# Nanobody variants against a bacterial thioesterase-domain protein

The target is a bacterial thioesterase domain-containing protein, possibly just one domain of it. The site takes in its N-terminal segment, an adjacent hydrophobic patch, and nearby loops with polar and charged side chains.

Target sequence: MEKVINRPIPKDTLMEALGIQIVELNEQRVVAVMPISRANRQPFGMLHGGASVALAETVASVGTYNLINQDSQQAVGLEINANHIRAKRDGSVKAIATPLHKGRTTMVWDIKITDEDEQLICVSRCTMAVINIK

Starting nanobody (VHH): QGQLVESGGGLVQPGGSLRLSCADAGSTSSGRPNGWYRQAPGKERELVARIGLFGDTYYADFVKGRFTISRDNAKSTLYLQMNSLKPEDTAMYYCAKRKVTVNLQLYDYWGQGTRVTVSA

Backbone model:
Amino acid sequence: MEKVINRPIPKDTLMEALGIQIVELNEQRVVAVMPISRANRQPFGMLHGGASVALAETVASVGTYNLINQDSQQAVGLEINANHIRAKRDGSVKAIATPLHKGRTTMVWDIKITDEDEQLICVSRCTMAVINIK
Amino acid sequence: QGQLVESGGGLVQPGGSLRLSCADAGSTSSGRPNGWYRQAPGKERELVARIGLFGDTYYADFVKGRFTISRDNAKSTLYLQMNSLKPEDTAMYYCAKRKVTVNLQLYDYWGQGTRVTVSA
């Protein structure tokens, strides 16, 4: 059995800038972690709500990419919403994305972002479009 | 640990047909064969066809209309029905499965292949 790496991981991305690391990726869910750092704090010292949204979109995008035909399709964001439940100053957060809908042209993800004790920080829903590329 | 086993190749005359099969002899419940590649002598391995989770198909331009990819929903068995075969289809044919890693790399894994020879 022969293995081939099809392409290298792109550098200089928002995932790299925010320290987002995917730690689990399969057909049922995506799990990622993100540290809280100077790169993603808001003016009062808490994790910026927009950074939580970036994390949510990232895991939805990665999950959709994993489920489509990568030779002929691309995943693009269509809509995201979020409710920020609890502030967090330090440490890290974990996102768990699970599919609510896996369709031919759209996928909808439920994303929960929690602290180290699994307390809810943010809840998000993200719709990804699946488009054909040529 | 998974091992992909292709079968159904052989010698066939131009215009003939063959049905290739691919079984995943491994015990993994994730990842299933989803593509066929071929490699002719002196050429690079090239994608022939791929099938998505929802049954959507992609065919290389050179094989559209003549080949049909399909799979058995009850098993991890992938098929390639090849009709109207031409001498230029002579190649080793590989089934493949794909993984996306946590580092977003695409790995294509394929078996030992089954030989298809199209000659008068």

Numbering is sequential along each chain and follows no antibody scheme. At the start, the binder's CDR3 lies across the target's N-terminal segment and the helix bearing Val62 and Tyr65, while CDR2 meets the target's loops around Asp71 and Lys102.

Every structure here, and every gain or loss in binding, is a computational estimate rather than a measurement. Each step mutates the parent, meaning the best nanobody so far.

## Step 1: Asp56→Glu + Arg98→Asn

Asp56→Glu + Arg98→Asn is predicted to diminish binding sharply, and the parent stays. Binder Arg98 hydrogen-bonds to target Gln70 and forms a salt bridge with target Asp71, whereas binder Asp56 only grazes the surface. The variant cannot be placed reliably. A short, neutral asparagine cannot make that salt bridge, so I suspect position 98, though the pair does not isolate it.

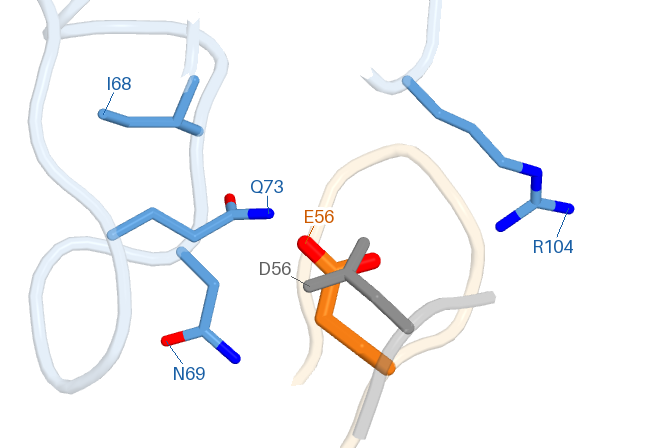
Asp56→Glu near target Ile68, Asn69, Gln73 and Arg104, with the old side chain gray, the new one orange and target residues blue. Here and below, any dashes link polar atoms that lie close in one sampled model; some don't hold up in repeat predictions, and the text doesn't count them.

## Step 2: Arg50→Phe + Thr101→Ile

With Arg50→Phe + Thr101→Ile, computed binding goes down steeply, and neither mutation is kept. In CDR2, Arg50 rests against target Asn69 and pairs with target Asp71, while binder Thr101 merely brushes target Leu25. No dependable complex emerges. Removing a positive partner of Asp71 is again a plausible cause.

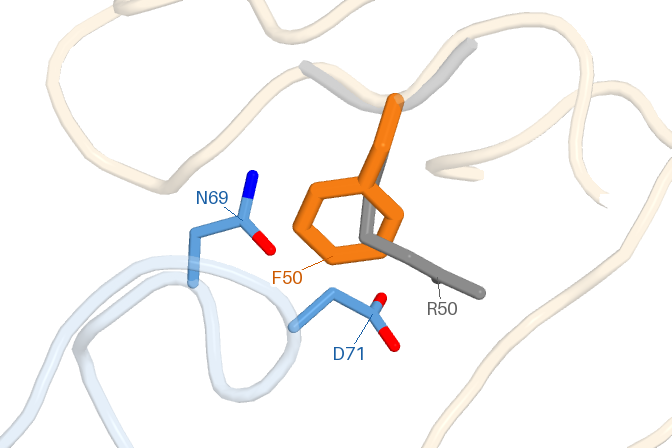
Arg50→Phe overlaid on the parent's pose, beside target Asn69 and Asp71.

## Step 3: Leu106→Val

Leu106→Val is computed to be strongly unfavorable, so the parent stands. This CDR3 leucine sits against target Asn6, Tyr65 and Gln70. Valine is shorter and may not reach the same surface in this parent, but without a trustworthy model of the variant that is conjecture.

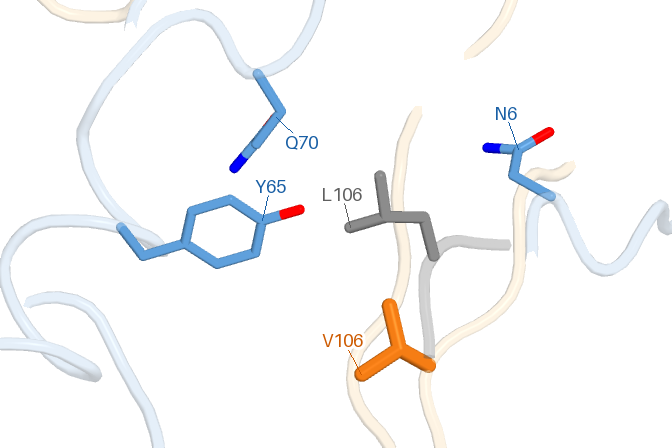
Leu106→Val superimposed on the parent's pose, with target Asn6, Tyr65 and Gln70.

## Step 4: Gln105→Asp

Gln105→Asp is expected to reduce affinity and is dropped. The CDR3 glutamine lies against target Ile5, and the variant's placement is uncertain. Aspartate is shorter and costlier to strip of water, which probably suits a hydrophobic neighbor poorly.

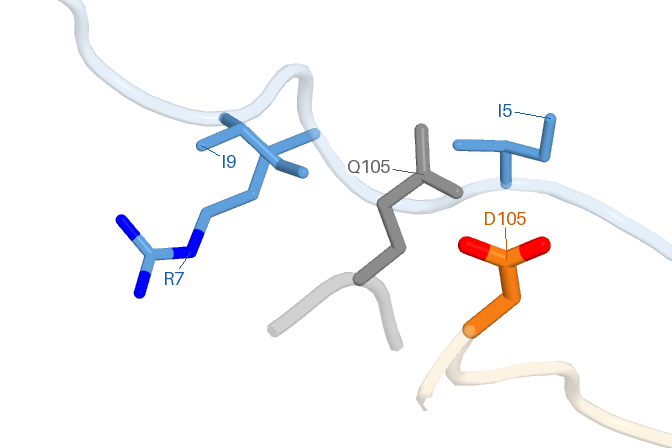
Gln105→Asp laid onto the parent's pose, near target Ile5, Arg7 and Ile9.

## Step 5: Arg50→Val + Val102→Tyr

Arg50→Val + Val102→Tyr is predicted to diminish binding greatly, leaving the parent in place. The variant has no reliable pose, and either mutation could be responsible. One removes a salt bridge to target Asp71, and the other puts a large ring where the CDR3 valine fits against target Ile22, Val23 and Glu24.

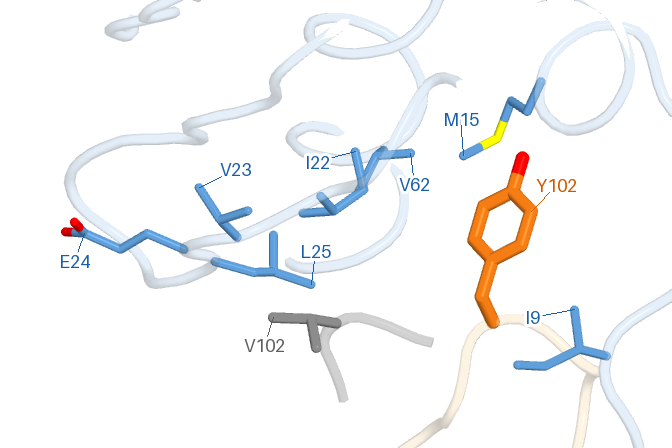
Val102→Tyr overlaid on the parent's pose, with target residues including Ile22, Val23, Glu24 and Leu25.

## Step 6: Gly52→Thr

Gly52→Thr is predicted to boost binding, and this variant becomes the parent. Glycine makes no lasting contact from this CDR2 position, whereas threonine reaches target Asn69, presumably filling empty space. The gain comes despite lost packing between binder Leu47, Arg50 and Tyr58 and target Asp71, Asn69 and Ser72, respectively.

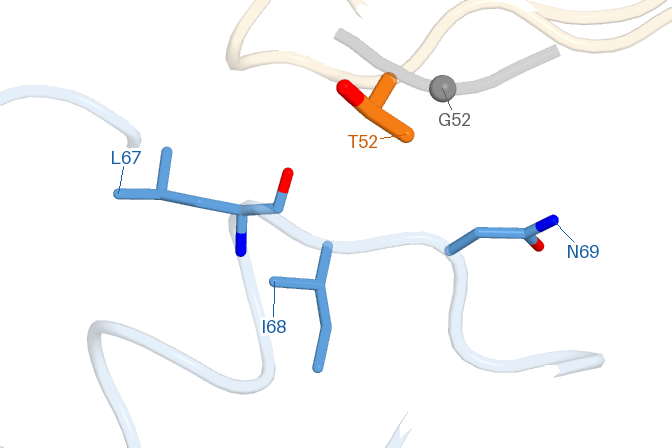
Gly52→Thr beside target Leu67, Ile68 and Asn69.

## Step 7: Leu106→Val + Tyr107→Ile

Leu106→Val + Tyr107→Ile is expected to enhance affinity, and both mutations carry forward. Binder Leu106 touches target Tyr65 and Gln70. Valine keeps Tyr65 and settles against target Asn6 and Arg7, with backbone-to-backbone hydrogen bonds to both. Binder Ile107 meets target Lys3, as the tyrosine does. Nearby, binder Asn103 gains target Ile9, and binder Gln105 gains target Ile5 and Pro8.

Both new residues are β-branched, which may favor an extended CDR3 that pairs with the target's N-terminal strand. Yet the same valine is strongly unfavorable in step 3, so its effect seems to depend on binder Ile107, Thr52 or both.

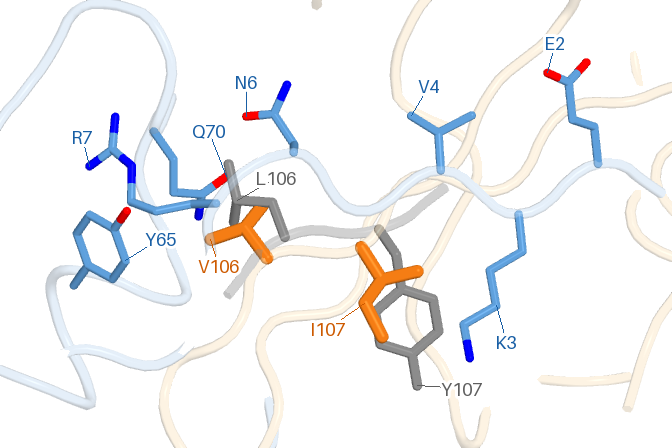
Leu106→Val + Tyr107→Ile with target residues including Lys3, Asn6, Arg7 and Tyr65.

## Step 8: Leu53→Asp + Val106→Leu

Leu53→Asp + Val106→Leu is computed to be unfavorable and is set aside. In CDR2, Leu53 only skims target Glu27, but aspartate comes up against it, so charge repulsion is a likely cost. Binder Leu106 trades target Tyr65 for Gln70, which may also matter. It retains the backbone hydrogen bonds, so these do not strictly require valine.

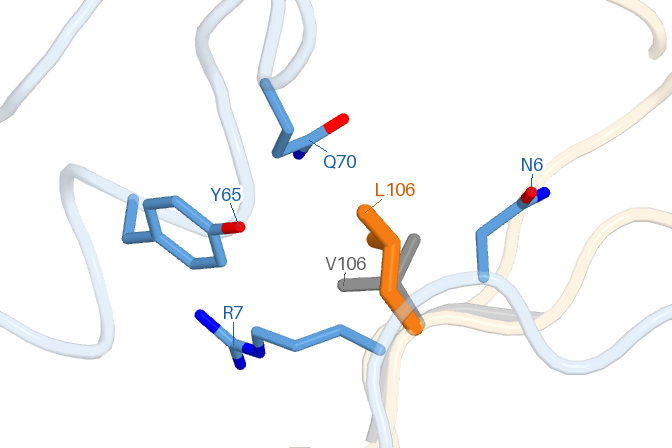
Val106→Leu among target Asn6, Arg7, Tyr65 and Gln70.

## Step 9: Val106→Ala

After Val106→Ala, computed binding goes down, and valine stays. Alanine touches only target Gln70, giving up the packing against target Tyr65 and the backbone pairing with target Asn6 and Arg7. Binder Val102 and Leu104 also lose target Val23 and Pro10, respectively, suggesting that a methyl group is too little to seat the loop.

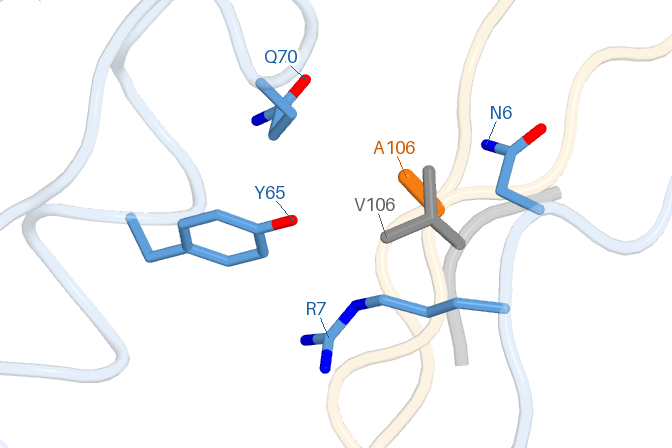
Val106→Ala with target Asn6, Arg7, Tyr65 and Gln70.

## Step 10: Val106→Leu + Asp108→Tyr

Val106→Leu + Asp108→Tyr is expected to reduce affinity severely, so the parent is retained. This time leucine contacts only target Gln70, without the backbone bonds to target Asn6 and Arg7. Binder Asp108 pairs with the backbone of target Val4, whereas tyrosine holds no stable contact. The strand pairing seems to come undone. Since leucine preserves it in step 8, suspicion falls on the tyrosine or the combination.

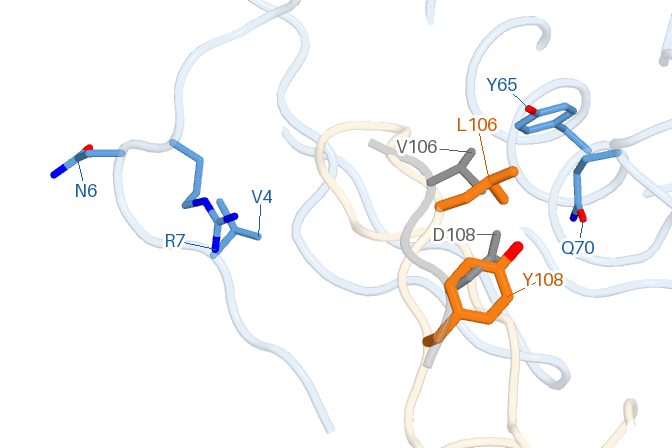
Val106→Leu + Asp108→Tyr alongside target Val4, Asn6, Arg7, Tyr65 and Gln70.

## Step 11: Gln105→Glu

Gln105→Glu is computed to be highly unfavorable and is discarded. The parent's glutamine lies against target Ile5, Pro8 and Ile9, while the variant finds no convincing pose. Glutamate has nearly the same shape, so, taken with step 4, this points to negative charge being poorly tolerated on this nonpolar patch.

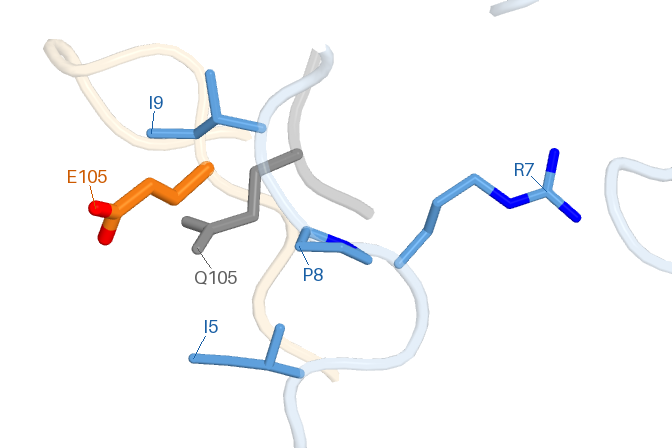
Gln105→Glu laid onto the parent's pose, near target Ile5, Arg7, Pro8 and Ile9.

## Step 12: Tyr109→Arg

Tyr109→Arg is predicted to diminish binding markedly and is not kept. The CDR3 ring rests on target Met1 and Lys3, but arginine shifts to target Glu2. Despite some new contacts elsewhere, binder Arg45 loses its salt bridge to that glutamate, and binder Arg98 its hydrogen bond to target Gln70. A flat ring probably suits the methionine and lysine chains better than a positive charge does.

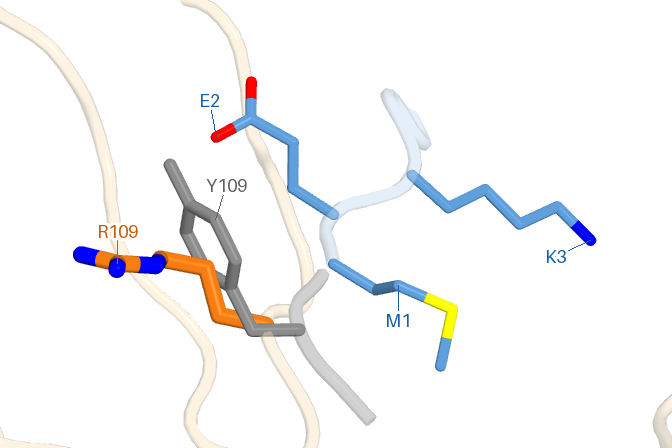
Tyr109→Arg beside target Met1, Glu2 and Lys3.

## Step 13: Phe54→Tyr

With Phe54→Tyr, computed binding goes down a long way, and the parent holds. The CDR2 phenylalanine contacts target Lys102, Gly103 and Met107, whereas tyrosine sits on target Gly103 and Arg104. The hydroxyl may be hard to bury there, displacing the ring. Distant contacts also go, including the salt bridge from binder Arg45 to target Glu2.

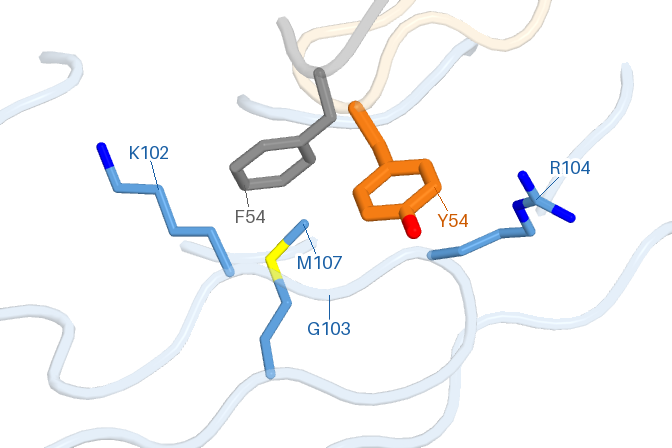
Phe54→Tyr with target Lys102, Gly103, Arg104 and Met107.

## Step 14: Leu104→Tyr + Val106→Pro

Leu104→Tyr + Val106→Pro is expected to reduce affinity drastically, and both are dropped. There is no reliable complex to inspect, but each has a plausible cost. Tyrosine may crowd the patch that binder Leu104 occupies among target Pro10, Met15 and Val62, and proline lacks the amide hydrogen used in strand pairing.

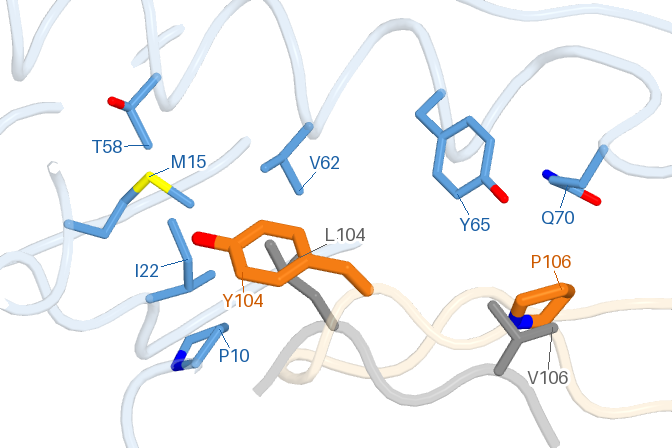
Leu104→Tyr + Val106→Pro with target residues including Pro10, Met15, Val62 and Tyr65.

## Step 15: Phe54→Ile + Tyr58→Asp

Phe54→Ile + Tyr58→Asp is computed to be favorable and gives the new parent. Isoleucine keeps target Lys102 and Met107 and exchanges target Gly103 for Leu67, a good partner for an aliphatic side chain. Binder Arg32 and Leu53 also gain contact with target Glu27. Binder position 58 hardly reaches target Asn69 before or after, so the contacts point toward isoleucine, though it is not tested alone.

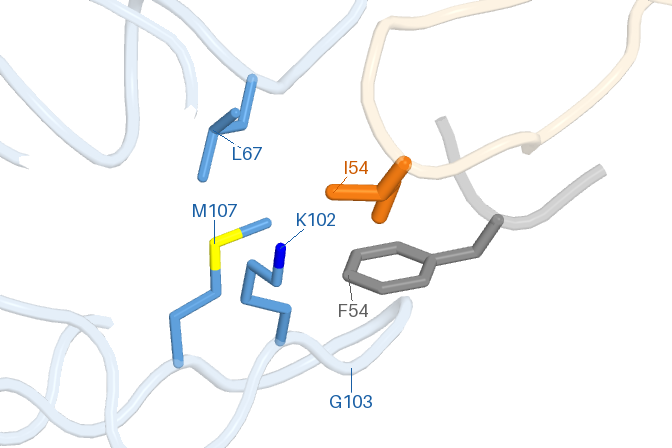
Phe54→Ile among target Leu67, Lys102, Gly103 and Met107.

## Step 16: Asp58→Tyr + Tyr109→Phe

With Asp58→Tyr + Tyr109→Phe, computed binding goes up, and both are kept. Where aspartate makes little contact, the restored binder Tyr58 lies against target Asn69 and hydrogen-bonds to target Gln73. Binder Phe109 preserves the ring contacts with target Met1 and Lys3, while binder Lys97 and Trp110 gain target Met1 and Val4, respectively. Either mutation, or both, may account for the gain.

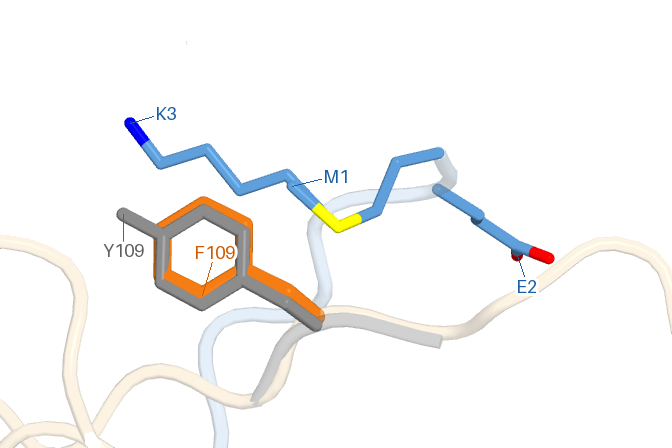
Tyr109→Phe beside target Met1, Glu2 and Lys3.

## The final design and what the target favors

The step 16 variant is the best overall, with predicted binding far above that of the start. It carries Gly52→Thr + Phe54→Ile + Leu106→Val + Tyr107→Ile + Tyr109→Phe.

Final nanobody: QGQLVESGGGLVQPGGSLRLSCADAGSTSSGRPNGWYRQAPGKERELVARITLIGDTYYADFVKGRFTISRDNAKSTLYLQMNSLKPEDTAMYYCAKRKVTVNLQVIDFWGQGTRVTVSA

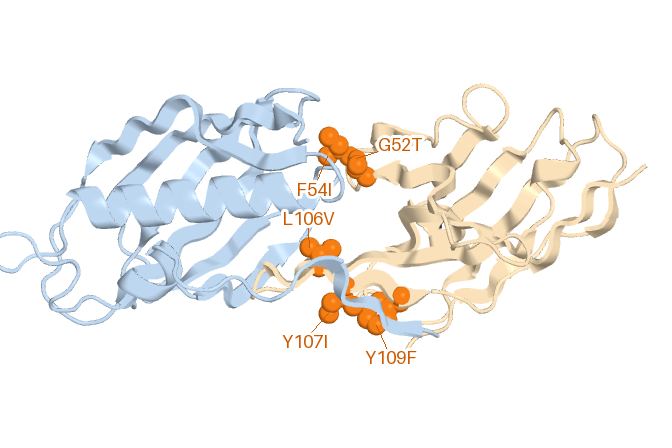
The whole final complex, with the target pale blue, the binder pale orange and side chains that differ from the start as orange spheres.

The predictions favor a CDR3 that runs along the target's N-terminal strand, with binder Val106, Asp108 and the following framework Trp110 pairing through their backbones. Valine at 106 is favored in the company of binder Ile107 and Thr52. Around this pairing, the favored binders have aliphatic side chains at 100, 102 and 104 for the hydrophobic patch, neutral glutamine at 105, and an aromatic ring at 109 against target Met1 and Lys3.

At the target's loops, the predictions favor binder Arg50 and Arg98 as partners for target Asp71, binder Thr52 and Tyr58 around target Asn69, and a fully nonpolar side chain at binder position 54.

In the binder, they argue against acids at 105, arginine at 109, tyrosine at 54 and alanine at 106. More tentatively, since these mutations come only in pairs, they disfavor losing Arg50 or Arg98, an acid at 53, proline at 106, and tyrosine at 102, 104 or 108.